The target is a sulfurtransferase from Gammaproteobacteria.

Target sequence: MAVSASVQLPDGRSLALDEHGYLTDWTAWDGAVAEALARVDGMELTEAHWQVIELLRDYYRQYEIAPPMRALVGALKRRRPDLASSRVLYRLFPEGPARQASRYAGLPIPVSCI

Starting minibinder sequence: DVIEEFEEFVKKNGISEIDEDFVRMLKNSLFHGSDGLELFAEEDPKAKELWEKHKDEIEELKRRAQ

All structures and binding outcomes here are computed by a model rather than measured.

## Positions 24, 28 and 39

What happens when the binder takes the swaps Arg24Met, Asn28Tyr and Leu39His? Predicted affinity is lower, so the starting design remains the parent sequence, the one on which candidates are built. The binder's Asn28 lies against target Tyr90 and hydrogen-bonds to the Pro94 backbone, while Tyr28 does neither. Leu39 rests on target Met69, Arg70 and Val73, but His39 only grazes Tyr90. The whole binder shifts, and no single swap can be blamed.

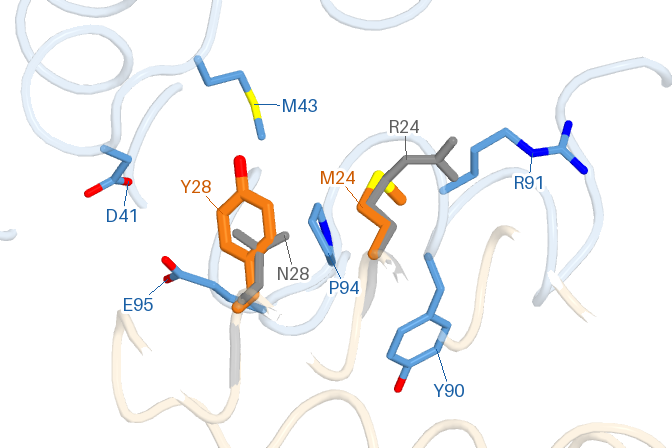
Asn28Tyr and Arg24Met near target Tyr90, Pro94 and Glu95, with the old binder laid onto the new pose, old side chains gray, new ones orange and target residues blue. Only one of the repeated predictions is pictured each time, with dashes for its possible hydrogen bonds; a bond that most other predictions lack is treated as absent in the text.

## Entering helix 3

How does the binder respond to Ser34Thr, Asp35Ala and Gly36Ala? The calculation strongly disfavors this candidate. In the parent sequence, Ser34 hydrogen-bonds to target Tyr90, and the next two residues skim the target near Met69. Space may be tight here, but the candidate cannot be placed reliably enough to tell.

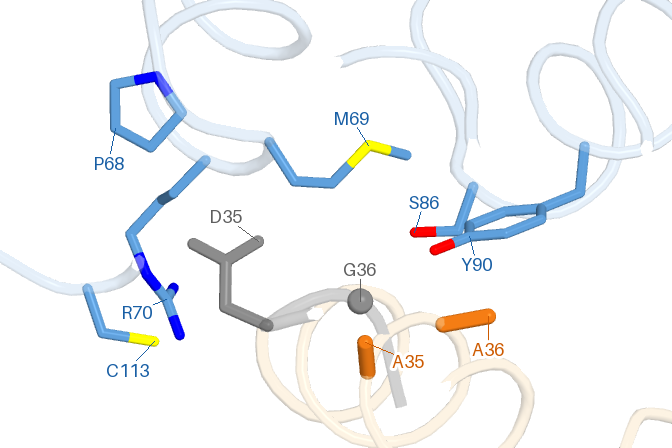
Gly36Ala and Asp35Ala, laid onto the earlier pose, beside target Met69, Arg70 and Tyr90.

## A charge on helix 1

Does reversing a charge with Lys12Glu matter? Predicted affinity is essentially unchanged, and the swap is not kept. Neither side chain makes lasting contact with the target.

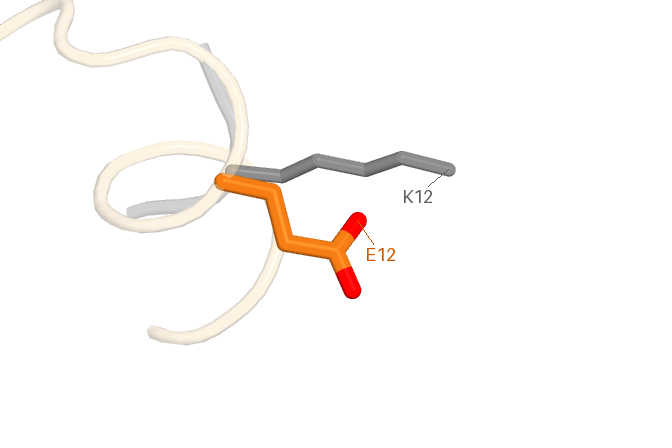
Lys12Glu, with no target residue close enough to draw.

## Positions 32, 35 and 40

What do His32Tyr, Asp35Val and Phe40Trp do together? Predicted affinity is far lower. In the parent sequence, His32 leans on target Arg99, and Phe40 on Ser86 and Arg87. Larger rings might fit poorly there, though the lack of a dependable pose leaves the cause open.

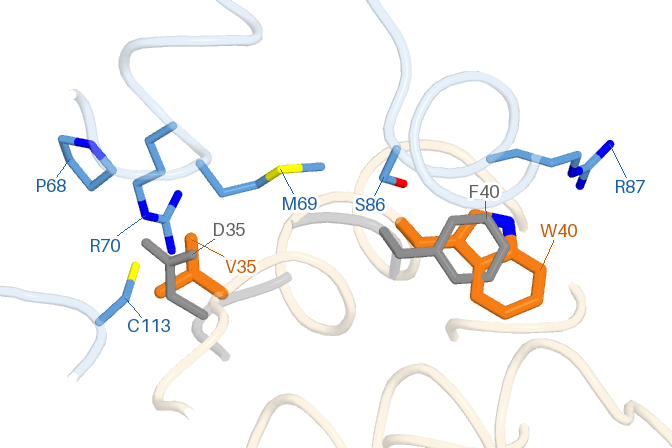
Phe40Trp and Asp35Val near target Met69, Arg70, Ser86 and Arg87.

## Returning to 24, 28 and 39

How do Arg24Leu, Asn28His and Leu39Val fare? This candidate is favored by the calculation and becomes the parent sequence. Leu24 takes over arginine's contact with target Tyr90 and Pro94, rings that plausibly suit a nonpolar partner. His28 keeps the hydrogen bond to the target's Pro94 backbone and also reaches Glu95, while the smaller Val39 rests only on Arg70.

Elsewhere, binder Asp35 gains a hydrogen bond to the target's Arg70 backbone, although binder Glu43 loses one to Ser86. The credit belongs to the set as a whole.

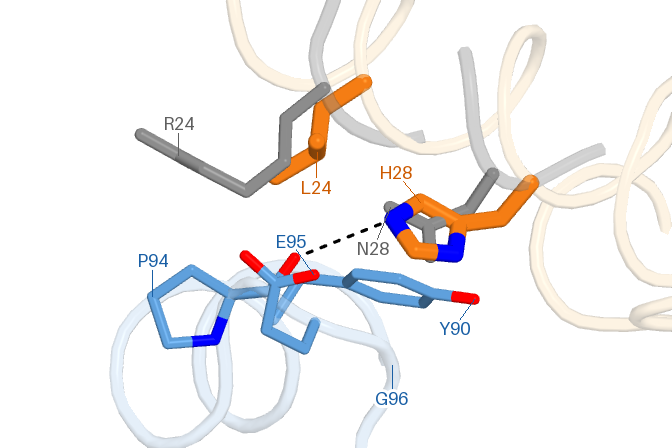
Asn28His and Arg24Leu beside target Tyr90, Pro94 and Glu95.

## Branching at 25

What does Met25Ile change? Predicted affinity is higher, and the swap is carried forward. Both side chains sit against target Ser86 and Tyr90, but the branched, less flexible isoleucine may settle there at a smaller cost. Binder Glu43 also recovers its hydrogen bond to Ser86, while binder Ser34 loses its bond to Tyr90.

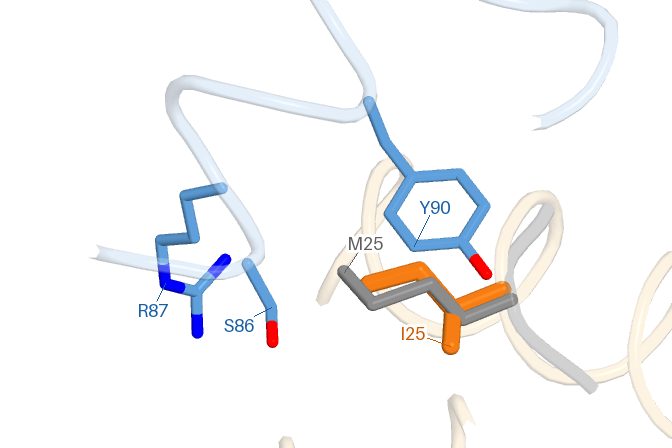
Met25Ile beside target Ser86, Arg87 and Tyr90.

## Length at 43

Glu43Asp keeps the charge on a shorter side chain, so what follows? The calculation disfavors it. Asp43 still hydrogen-bonds to target Ser86 but gives up glutamate's packing against Ser85 and Ser86, suggesting that the extra carbon provides useful reach.

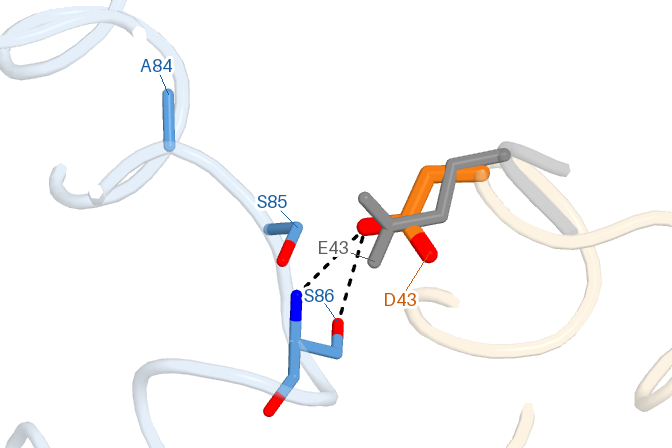
Glu43Asp near target Ala84, Ser85 and Ser86.

## Positions 21, 40 and 43

Where do Asp21Phe, Phe40Trp and Glu43Gly take the design? Predicted affinity drops sharply, and no trustworthy pose emerges. The swaps remove the acid that forms salt bridges with target Arg87 and Arg91, enlarge the ring beside Arg87, and delete the side chain that hydrogen-bonds to Ser86. Any of these could contribute.

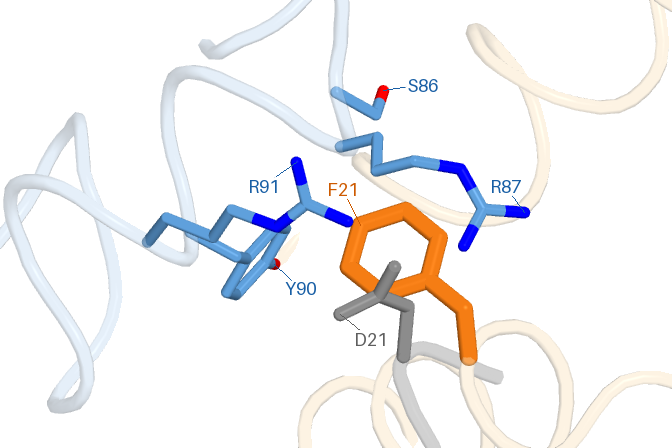
Asp21Phe near target Arg87, Tyr90 and Arg91.

## An acid at 25

What if Ile25Glu puts a charge on helix 2? This candidate is heavily disfavored by the calculation. Glu25 touches target Tyr90 and even hydrogen-bonds to it, but no longer rests on Ser86. Partly burying a carboxylate means stripping away water, which probably costs more than the new bond repays.

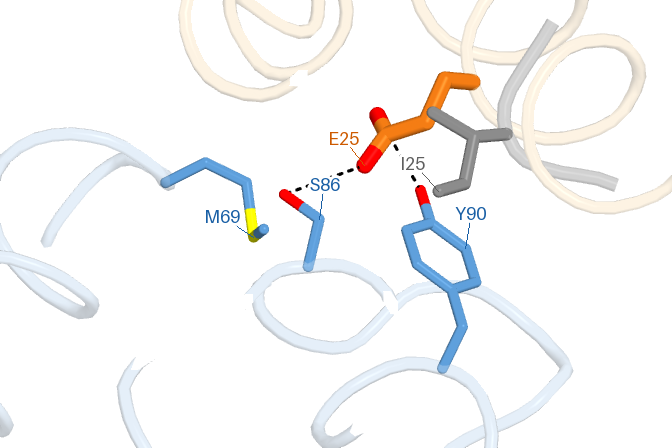
Ile25Glu beside target Met69, Ser86 and Tyr90.

## Positions 36, 38 and 44

What comes of Gly36Ala, Glu38Asn and Asp44Ala? Predicted affinity falls below that of the parent sequence. Ala36 gains contact with target Tyr90, and Asn38 brushes Arg70 just as glutamate does. Ala44 cannot keep aspartate's salt bridge to target Arg87, a plausible cost, though it is not tested alone.

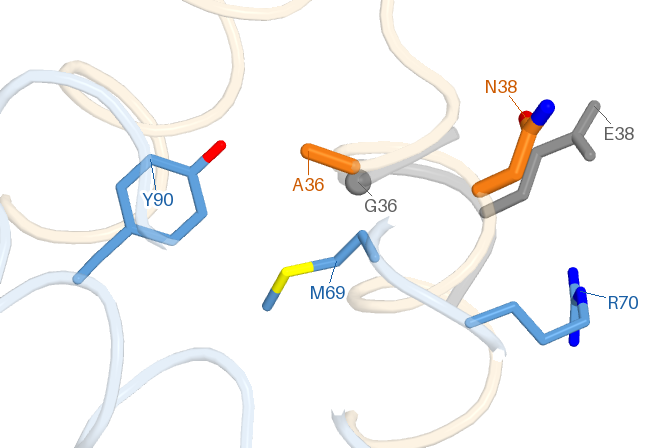
Gly36Ala and Glu38Asn near target Met69, Arg70 and Tyr90.

## An amide at 28

What happens when His28Asn restores the starting residue? The calculation favors it, and Asn28 joins the parent sequence. Both residues lie against target Tyr90 and Glu95. Histidine at this stage hydrogen-bonds to the Glu95 backbone, whereas asparagine bonds to the backbone of Pro94 and Gly96, so its compact amide seems a better match for this target loop. A favored set of swaps can evidently include one worth undoing.

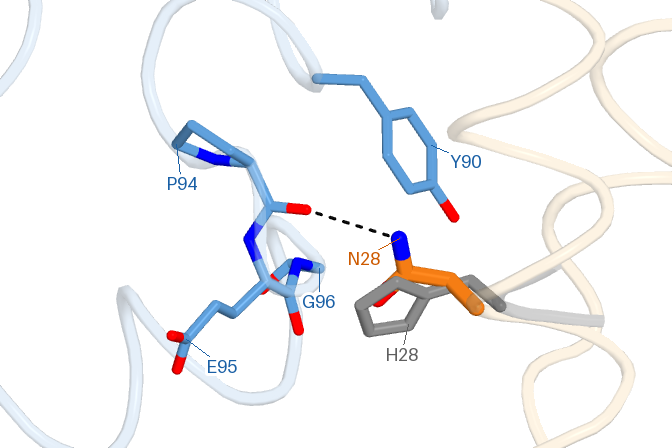
His28Asn beside target Tyr90, Pro94, Glu95 and Gly96.

## A side chain at 36

How does Gly36Arg compare? Its predicted affinity is much lower. Arg36 hydrogen-bonds to target Tyr90, which glycine only skims, but binder Asn28 loses its packing against Glu95, and binder Val39 loses a contact it now has with Met69. The long, charged side chain probably crowds a spot where the proteins approach closely.

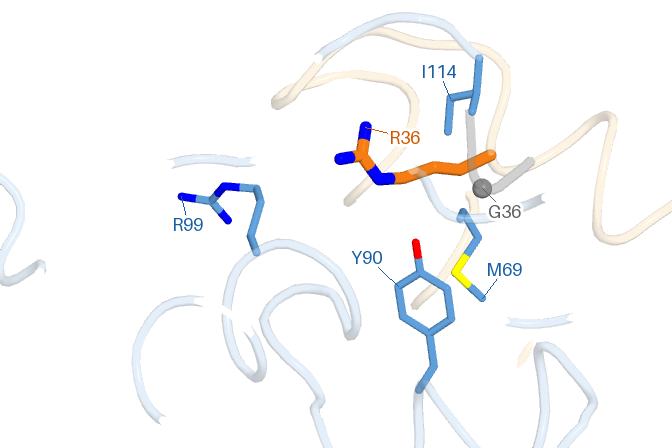
Gly36Arg among target Met69, Tyr90, Arg99 and Ile114.

## The loop at 18

Does Ile18Lys make a difference? The calculation is indifferent, and Ile18 stays. Neither residue steadily engages the target from this binder loop.

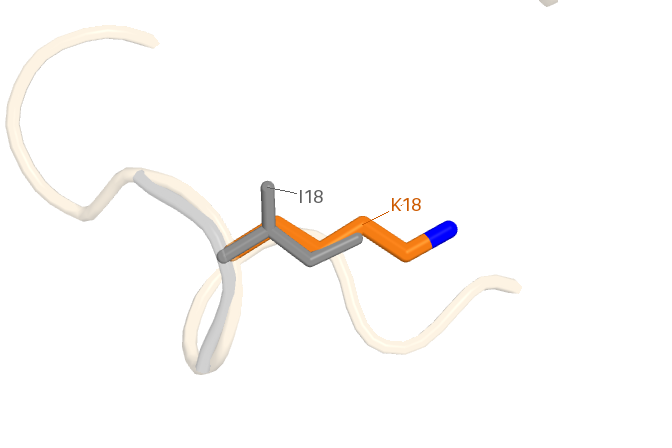
Ile18Lys, with no target residue near enough to show.

## Positions 24, 38 and 39

What is the effect of the hydrophobic swaps Leu24Phe, Glu38Leu and Val39Ile? Together they are disfavored by the calculation. Phe24 loses leucine's hold on target Tyr90 and Pro94, Leu38 finds no steady partner, and Ile39 merely keeps valine's contacts with Met69 and Arg70. The added nonpolar surface apparently has nowhere useful to sit.

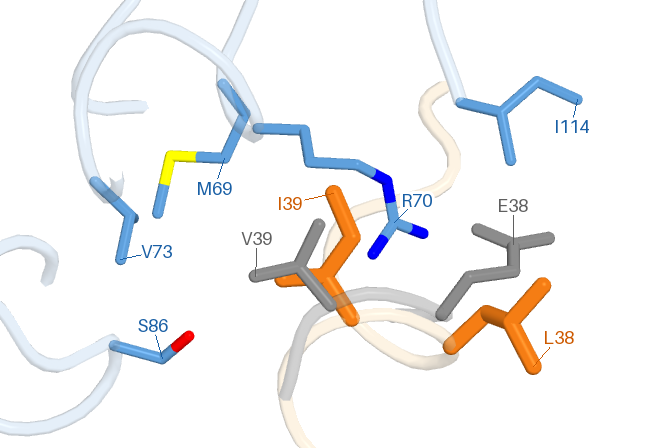
Val39Ile and Glu38Leu near target Met69, Arg70 and Val73.

## Positions 15, 25 and 32

Which way do Ile15Leu, Ile25Met and His32Asn move the prediction? Predicted affinity is lower. Binder position 15 stays off the interface, Met25 adds contact with target Arg87, and Asn32 keeps touching Arg99 while hydrogen-bonding to the Glu95 backbone. These contacts do not explain the decline, though it agrees with the earlier preference for isoleucine at 25.

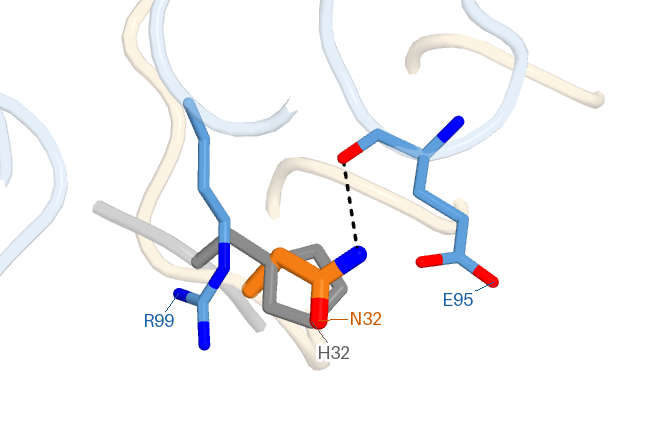
His32Asn beside target Glu95 and Arg99.

## An isomer at 24

Can the calculation tell the difference when Leu24Ile moves a branch point? Predicted affinity is about level, and Leu24 stays. Isoleucine covers the same target residues, Tyr90 and Pro94, so either medium-sized aliphatic side chain seems to serve.

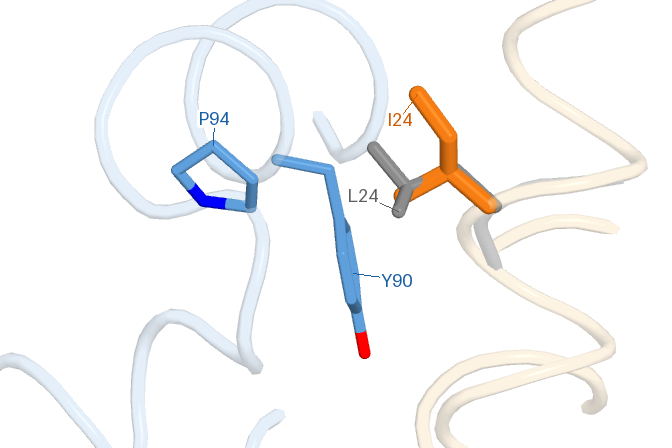
Leu24Ile beside target Tyr90 and Pro94.

## Positions 10, 19 and 51

What about three conservative swaps, Val10Ile, Asp19Glu and Trp51Tyr? The candidate is disfavored by the calculation. Glu19 keeps the salt bridge to target Arg87, and the other two sites lie off the interface. Yet binder Asp21 stops packing against Arg87, and binder Ile25 against Ser86. The longer acid, or changes within the binder's own fold, may nudge helix 2.

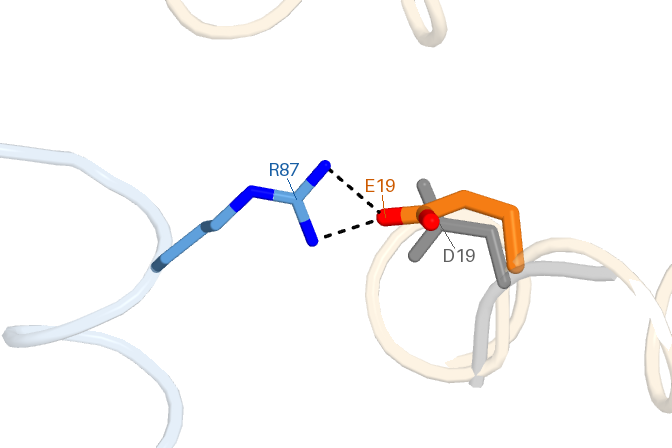
Asp19Glu beside target Arg87.

## Charge at 43

Glu43Gln keeps the length and removes the charge, so what follows? Predicted affinity hardly moves, and Glu43 is retained. Gln43 preserves the packing against target Ser85 and Ser86 and the hydrogen bonds to Ser86. It adds a bond to the Ala84 backbone, while binder Ile25 slips off Ser86. Set beside Glu43Asp, this suggests that reach matters more than charge here.

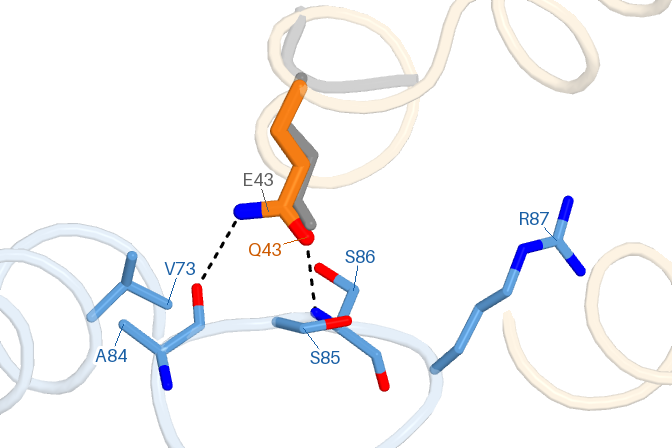
Glu43Gln near target Ala84, Ser85 and Ser86.

## What this target wants

The best design carries Arg24Leu, Met25Ile and Leu39Val. Its predicted affinity is far higher than the starting design's, and its interface is modelled with confidence.

Final sequence: DVIEEFEEFVKKNGISEIDEDFVLILKNSLFHGSDGLEVFAEEDPKAKELWEKHKDEIEELKRRAQ

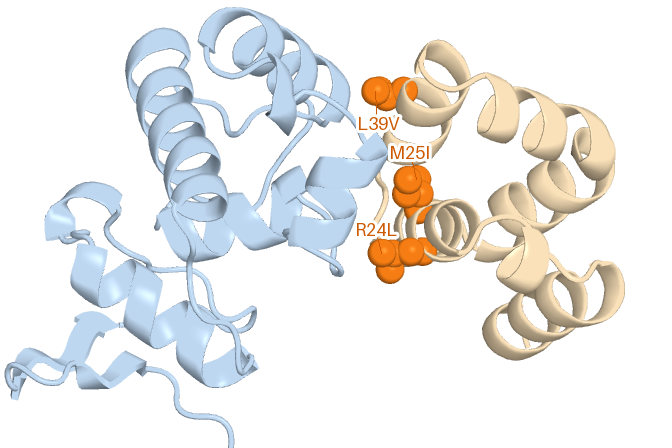
The final complex, with the target pale blue, the binder pale orange and side chains that differ from the start as orange spheres.

On the binder's helix 2, the predictions favor medium-sized aliphatic side chains against target Tyr90: leucine or isoleucine at 24, and isoleucine at 25. They prefer asparagine at 28 for bonding to the backbone of target Pro94 and Gly96, with binder His32 resting on Arg99.

On helix 3, they favor glycine at 36 and the reach of glutamate or glutamine at 43. Binder Asp35 bonds to the backbone of target Met69 and Arg70, Val39 lies against those residues, and Phe40 covers Ser86 and Arg87. Binder acids meet the target's arginines, with Asp19, Asp21 and Asp44 at Arg87, Asp21 also at Arg91, and Glu42 at Arg70. The case for these salt bridges and for positions 35, 39 and 40 rests only on modelled contacts and combined swaps.

The predictions argue against glutamate at 25, arginine at 36 and aspartate at 43, even though each makes hydrogen bonds to the target. Less certainly, they also disfavor larger aromatic side chains at 24, 28, 32 and 40, which appear only alongside other swaps.